# Designing a minibinder for a HIT domain-containing protein

An exposed β-strand poses an awkward chemical problem. Its backbone offers hydrogen bonds to a partner that lines up precisely, but that partner must also accommodate the side chains around it. On this target, a HIT domain-containing protein, the strand lay beside a helix that mixed greasy residues with acidic ones.

Target sequence: MSDCIFCKIVAGEIPGFKVYEDQETLAFLDVMPRSRGMCIVVPKKHYHRFDEDMDTSSKAFDAAIVVAEKIQRSLNPLAIFFSVLEAQVPHFHVRVYPAYQDSIPLIENKPMEVDQKQLMSLAEKIRSVEVGWKRKERVVEVVREVKAEKPAEEPRKTSGSSWAKRMEDLA

Starting 72-residue minibinder: DERIVDFLIKKLKRAKKRLKDVDEVLITLPAKGIDVEKVKEKYKDKPNIRIAEKGGYARIGVASKPSKYLDQ

Predicted structure:
């Protein structure tokens, strides 16, 4: 539990390129992405499989849909893939893969080369898209400073040498 | 388990409604414990819902156009 890389990111012990956060979920960029803007969405609660906590897993999927909408509006993919595959890390997560061509960006594909500056910029672009429950119907204009009073976590400390190693376990 | 698939299809339909500018939303999950042929039969009359199995995975798609991704 304290050895889980996703738990450490949730706790702020390891920096993440965050794109979305609410009380029960956190989403951040995959640092070994198979497509531009690939994200990982995790419940803050630690459990292994989707069916161990259906309510929390459902909320994580809802957050993944929010993240996908942010990606659609900022990066304009052709399609959005979700995956719920077992990984070395025994912490439930949903991966969100934007596709920009006719092929699926499979987890088995070679990761793209990215650097921290690219990831920081991309995370800000995705995070900055506002997504609401009733965006297209009747939208209550919510004053953003009220929503912004959540404790926002920003990557402050970057260690260029060890960062990529710690994120390898995500793939 | 057919109920897990129904749950995921519901989530994908919600996703597709919100993601109007993408052609398709898909999910890949392990095929273990899923009777893919039974699920295909259940949804055969819903042309925007596509289901496939390949290499130990199940893939479910909700599309507004014919899908190019499902058979990969």
């Amino acid at each position: 539990m304290s050895d889980c890389i996703f738990c450490k990111i949730v706790a702020g012990e390891i920096p993440g390129f965050k794109v979305y956060e609410d009380q029960e979920t956190l989403a951040f960029l995959d640092v070994m992405p198979r497509s531009r803007g690939m994200c990982i969405v995790v419940p803050k609660k630690h459990y292994h499989r989707f069916d161990e906590d259906m309510d929390t897993s459902s909320k994580a999927f809802d957050a993944a849909i929010v993240v996908a909408e942010k990606i659609q509006r900022s990066l304009n993919p052709l399609a959005i893939f979700f995956s719920v595959l077992e990984a070395q890390v025994p912490h439930f997560h949903v991966r969100v893969y934007p596709a920009y061509q006719d092929s699926i960006p499979l987890i088995e594909n070679k990761p793209m080369e990215v650097d921290q500056k690219q990831l920081m910029s991309l995370a800000e672009k995705i995070r900055s898209v506002e997504v609401g429950w009733k965006r297209k119907e009747r939208v209550v204009e919510v004053v953003r400073e009220v929503k912004a009073e959540k404790p926002a976590e920003e990557p402050r400390k970057t260690s260029g040498s060890s960062w990529a190693k710690r994120m390898e376990d995500l793939a | 388990d057919e109920r897990i698939v129904d749950f995921l299809i519901k989530k994908l339909k919600r996703a597709k409604k919100r993601l109007k500018d993408v052609d398709e939303v898909l999910i890949t999950l392990p095929a273990k414990g899923i009777d893919v042929e039974k699920v295909k039969e259940k949804y055969k009359d819903k042309p925007n819902i596509r289901i496939a199995e390949k290499g130990g995975y199940a893939r479910i798609g909700v599309a507004s156009k014919p899908s190019k991704y499902l058979d990969q």

Every structure and binding outcome here was predicted by computer, and none was measured in the lab. Each step made a few swaps in the parent sequence, meaning the best design up to that point. Residues belong to the binder unless identified as the target's.

## Step 1: L12Y/R59P

Computed binding went down with L12Y/R59P, so the parent sequence stayed. L12, in the first helix, had rested against target F82, while R59, in the third strand, had touched target I104. Neither replacement kept a steady contact, and binder Q72 also let go of target I104. Proline suits strands poorly and may have unsettled this region, though it was not tested alone.

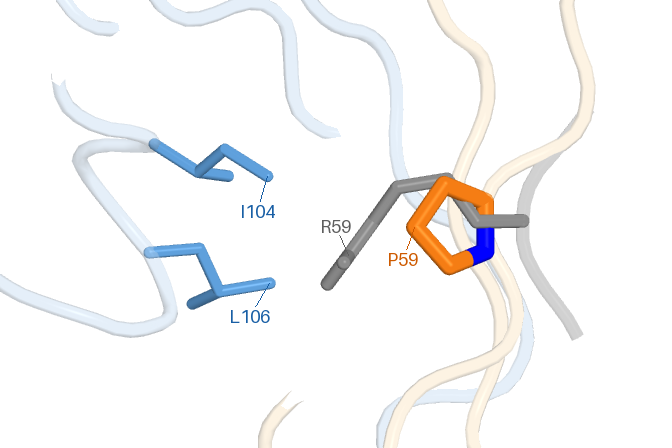
R59P is shown near target I104 and L106, with the old side chain in gray, the new one in orange and target residues in blue. Dashes in these pictures mark polar contacts in a single prediction; the description keeps to bonds found in a majority of the models.

## Step 2: I4F/Y69R

I4F/Y69R was predicted to be harmful and was dropped. Helix position 4 touched target F50 with either side chain. In the binder's tail, however, Y69 had nestled among target A79, F81, A99 and D102 to I104, hydrogen bonding to the backbone of target Q101. Arginine kept none of this, and the salt bridge from K68 to target D102 disappeared. A flexible, charged chain was probably a poor substitute for the aromatic ring.

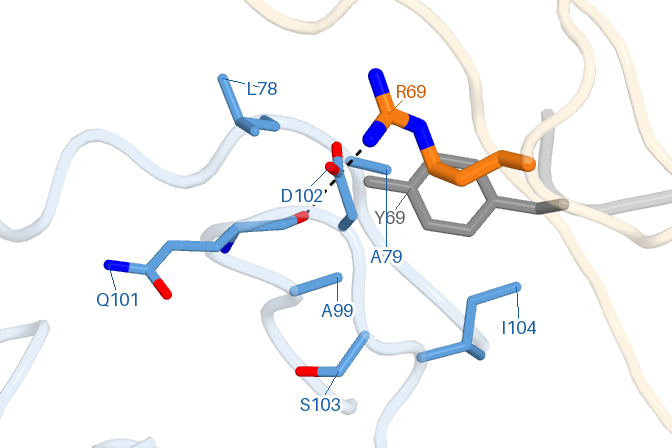
Y69R is shown with target A79, A99 and Q101 to I104.

## Step 3: L12W/P30F

L12W/P30F left computed binding about the same and was not kept. Tryptophan lost leucine's contact with target F82. In the first strand, F30 still touched target L85 and added a backbone hydrogen bond with target V84. The binder shifted, trading other contacts, so gains and losses may have cancelled.

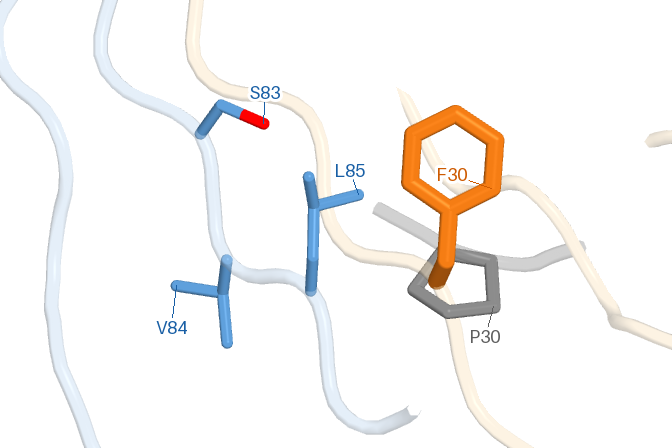
P30F appears beside target S83, V84 and L85.

## Step 4: K13L/I27L

With K13L/I27L, computed binding went up, and both swaps entered the parent sequence. Helix position 13 had no steady target contact before or after. In the first strand, L27 met the same hydrophobic patch as isoleucine had: target F61, F82 and V84. Elsewhere, A15 reached target F82 and V22 left target A79. The contacts did not clearly explain the gain.

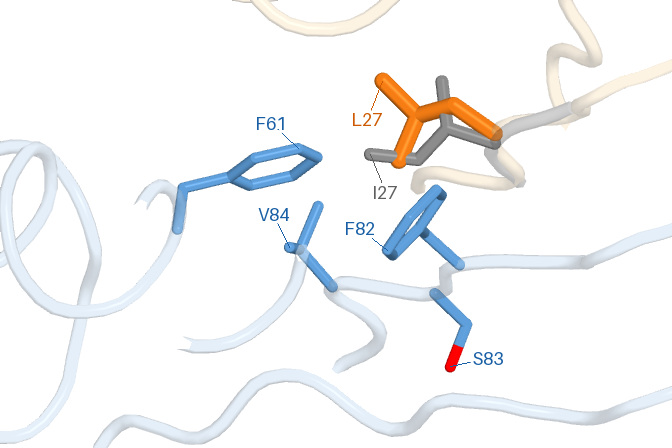
I27L is shown among target F61, F82, S83 and V84.

## Step 5: K17E/D21E

The predicted effect of K17E/D21E was neutral, leaving the parent sequence unchanged. Neither residue at helix position 17 engaged the target steadily. Loop residue 21 still lay against target Q72 and hydrogen bonded to it through the backbone, something glutamate can do just as aspartate can.

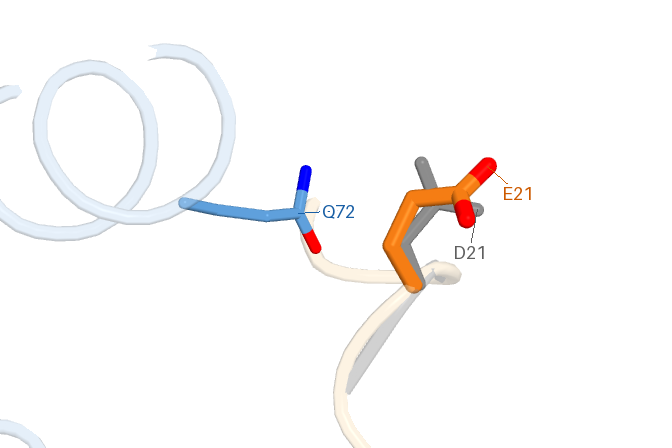
D21E appears next to target Q72.

## Step 6: V22A/V25I/L27I

V22A/V25I/L27I lowered computed binding and was discarded. V22 had leaned on target Q72 and L78, which the smaller alanine only grazed, and the backbone of loop residues 20 to 22 stopped hydrogen bonding to target Q72. In the strand, I25 gained contact with target F82, while position 27 kept its neighbours. A loosened loop was a plausible cause, although undoing I27L may also have contributed.

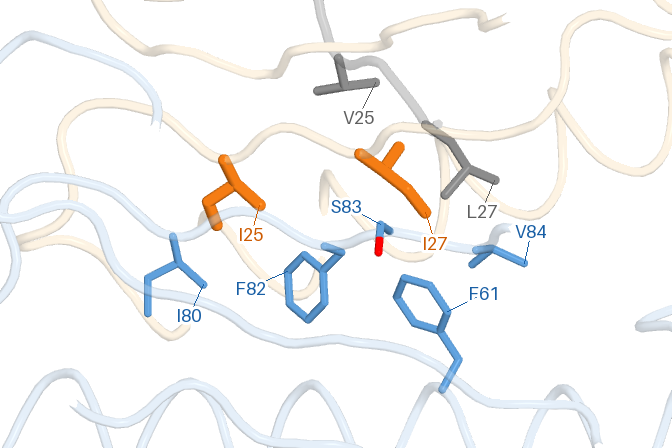
L27I and V25I are shown with target F61, I80, F82 and V84.

## Step 7: K20M/D23P

K20M/D23P had a negative predicted effect, and the parent sequence stood. D23 had shared a backbone hydrogen bond with target L78, a residue that P23 scarcely reached. M20 made no steady contact, and the loop again lost its backbone bonds to target Q72. Proline lacks an amide hydrogen and restricts backbone shape, so it may have distorted the approach to the strand.

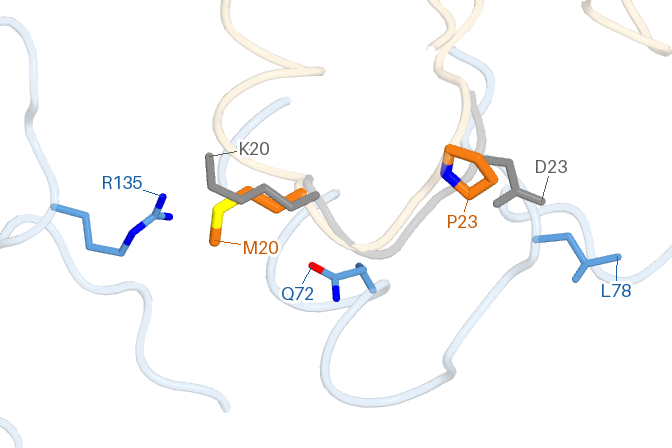
K20M and D23P appear near target Q72, L78 and R135.

## Step 8: A15D/D23L

Computed binding fell sharply with A15D/D23L, and neither swap was kept. A15 had faced from the helix toward the target's hydrophobic I65 and F82. Aspartate retained only the former contact and brought its negative charge close to target D62. Meanwhile, L23 lost the backbone bond with target L78. Charge repulsion in a greasy setting and a weakened loop could both have been costly.

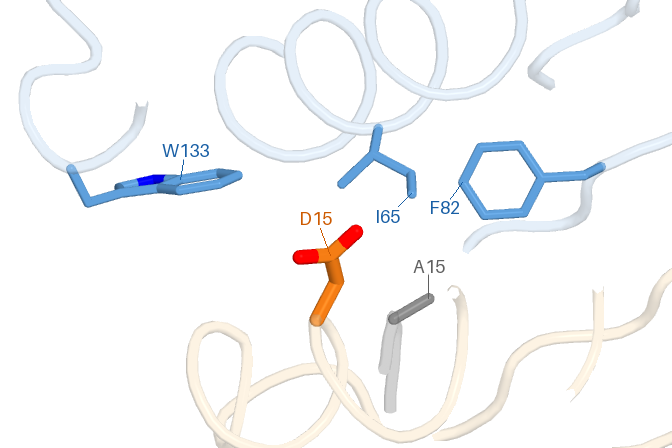
A15D is shown with target I65, F82 and W133.

## Step 9: A15L/L19I/E24W

A15L/L19I/E24W was predicted to be very harmful and was set aside. L15 kept alanine's partners, and W24 preserved the strand's backbone bond with target I80. In the loop, I19 lost leucine's contacts with target A68 and I80. The binder also shifted, and K11 lost its hydrogen bond to target S58. Added bulk or altered branching may have spoiled the fit, but no swap could be singled out.

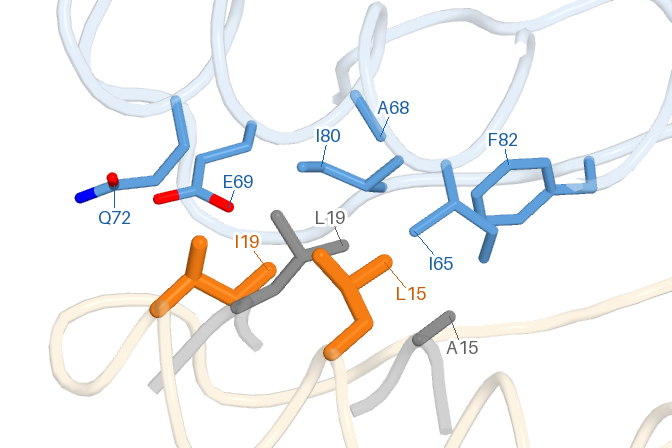
L19I and A15L appear among target I65, A68, E69, Q72, I80 and F82.

## Step 10: D21T/Q72M

D21T/Q72M was predicted to be harmless but brought no gain, so the parent sequence remained. T21 kept the backbone bond to target Q72 and formed a further hydrogen bond with it. At the binder's own position 72, methionine still touched target I104 but gave up the hydrogen bonds to the backbone of target D102 and I104. Those bonds were perhaps dispensable, or else threonine compensated.

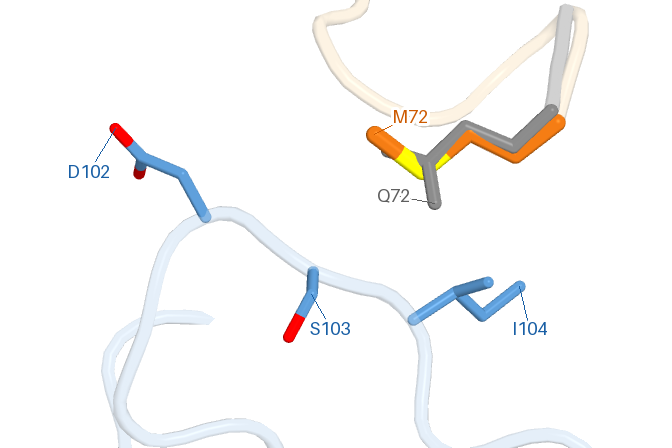
Q72M is shown near target D102, S103 and I104, with the old binder laid onto the new pose.

## Step 11: K10E/D21E/L26G

K10E/D21E/L26G was predicted to be helpful and gave the new parent sequence. Helix position 10 had no steady target contact either way, and E21 kept its interactions with target Q72, as in step 5. G26 lost leucine's contact with target F81 but preserved the backbone bonds with target I80 and F82, while V22 gained contact with target A79 and I80. Removing a side chain may have let the strands settle together, although a charge effect from K10E was also possible.

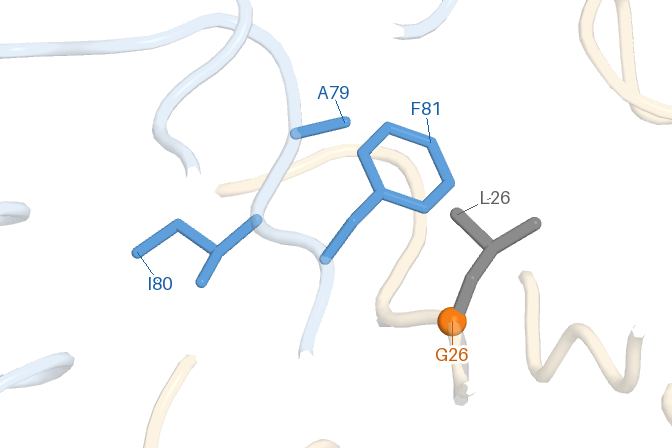
L26G appears alongside target A79, I80 and F81.

## Step 12: I4H/R18N

Computed binding held roughly steady with I4H/R18N, which was not carried forward. H4 kept isoleucine's contacts with target F50, D51 and M54. At the helix's other end, N18 replaced a salt bridge to target E69 with a hydrogen bond and close contact. A neutral polar partner seemed adequate for that acid.

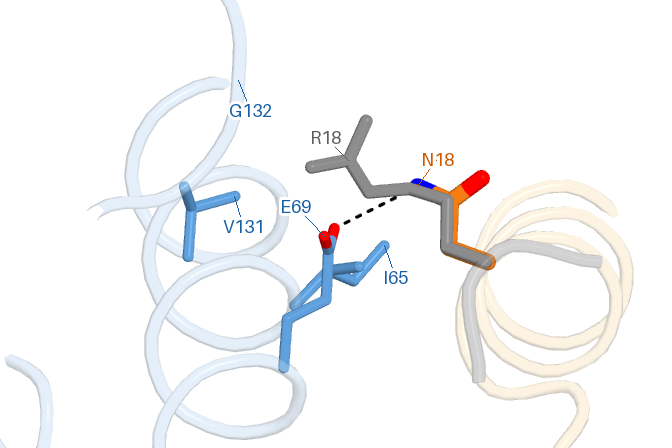
R18N is shown with target I65, E69, V131 and G132.

## Step 13: E24F/G26M

For E24F/G26M the predicted effect was negative, and the parent sequence was retained. Both new side chains lay against target F81, F24 also reached target A79, and their backbone bonds survived. But the binder shifted, and Y69 lost those same target residues. The larger strand residues may have displaced the tyrosine from its surface.

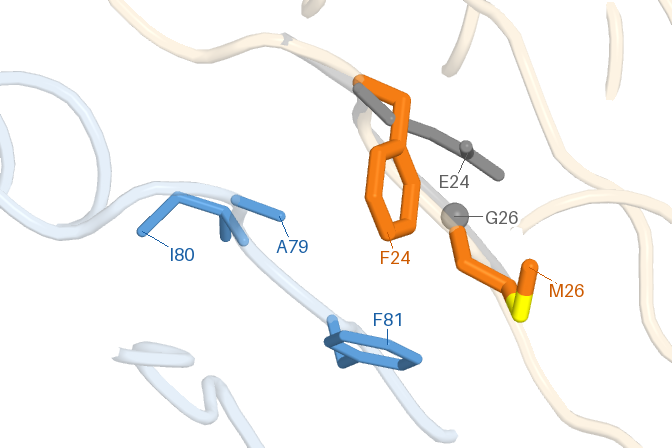
E24F and G26M appear beside target A79, I80 and F81.

## Step 14: L27V/Y57N

L27V/Y57N raised computed binding and joined the parent sequence. L27 had by then been touching only target F61 and F82, whereas valine also reached target V84. In the third strand, N57 largely withdrew from target L85, which T28 now contacted. Valine's preference for strands may have helped, as may the room left by tyrosine, but their contributions were not separated.

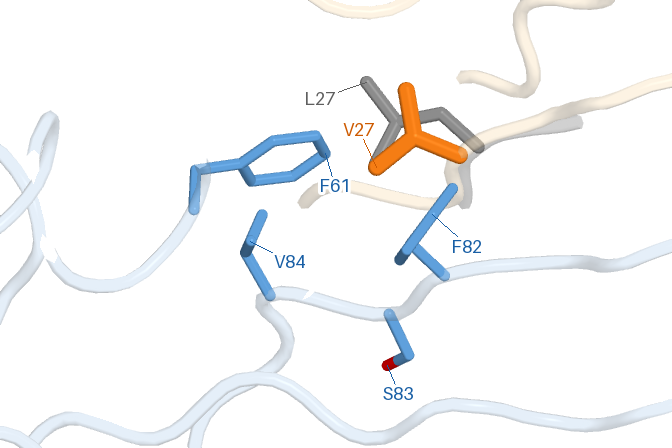
L27V is shown among target F61, F82, S83 and V84.

## Step 15: E24F/G26L

E24F/G26L sent computed binding steeply down and was rejected. The backbone bonds at both positions persisted, and L26 touched target F81, but F24 lost glutamate's contact with that ring and V22 left target I80. These modest changes did not account for so large a drop. Crowding along the strand would fit steps 11 and 13, though E24F was never tested alone.

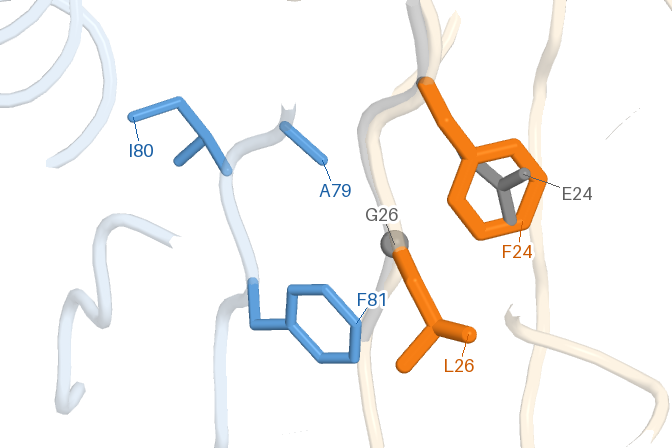
E24F and G26L are shown with target A79, I80 and F81.

## What this target wants from a binder

The best design came from step 14. It carried K10E/K13L/D21E/L26G/I27V/Y57N relative to the start, with far better computed binding and a confidently predicted interface.

Final sequence: DERIVDFLIEKLLRAKKRLKEVDEVGVTLPAKGIDVEKVKEKYKDKPNIRIAEKGGNARIGVASKPSKYLDQ

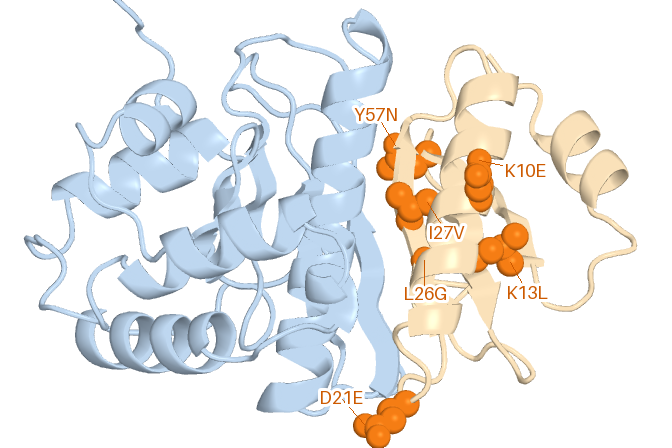
The whole final complex is shown with the target in pale blue, the binder in pale orange and side chains that differ from the start as orange spheres.

The predictions favored a binder whose residues 23 to 28 paired backbone to backbone with target L78 to V84. The best version had glutamate at 24, glycine at 26 and a compact hydrophobic valine at 27, facing target F61, F82 and V84. Just before this stretch, the aliphatic L19 and V22 held the loop against target Q72 and its neighbours.

Along the helix, the favored pattern put hydrophobic F7, L8 and L12 over target F50, F61 and F82, a small alanine at 15 against target I65, and positive K11 beside target D62. Position 18 accepted a charged or neutral polar partner for target E69. In the tail, the predictions preferred aromatic Y69 between target F81 and the target loop around D102.

Designs fared worse in the predictions when they carried charge or bulk at 15, large aromatics at 24, renewed bulk at 26, arginine at 69, proline at 59, or swaps that loosened the loop at 19 to 23. Because swaps always came in groups, each of these single-position preferences remained an inference.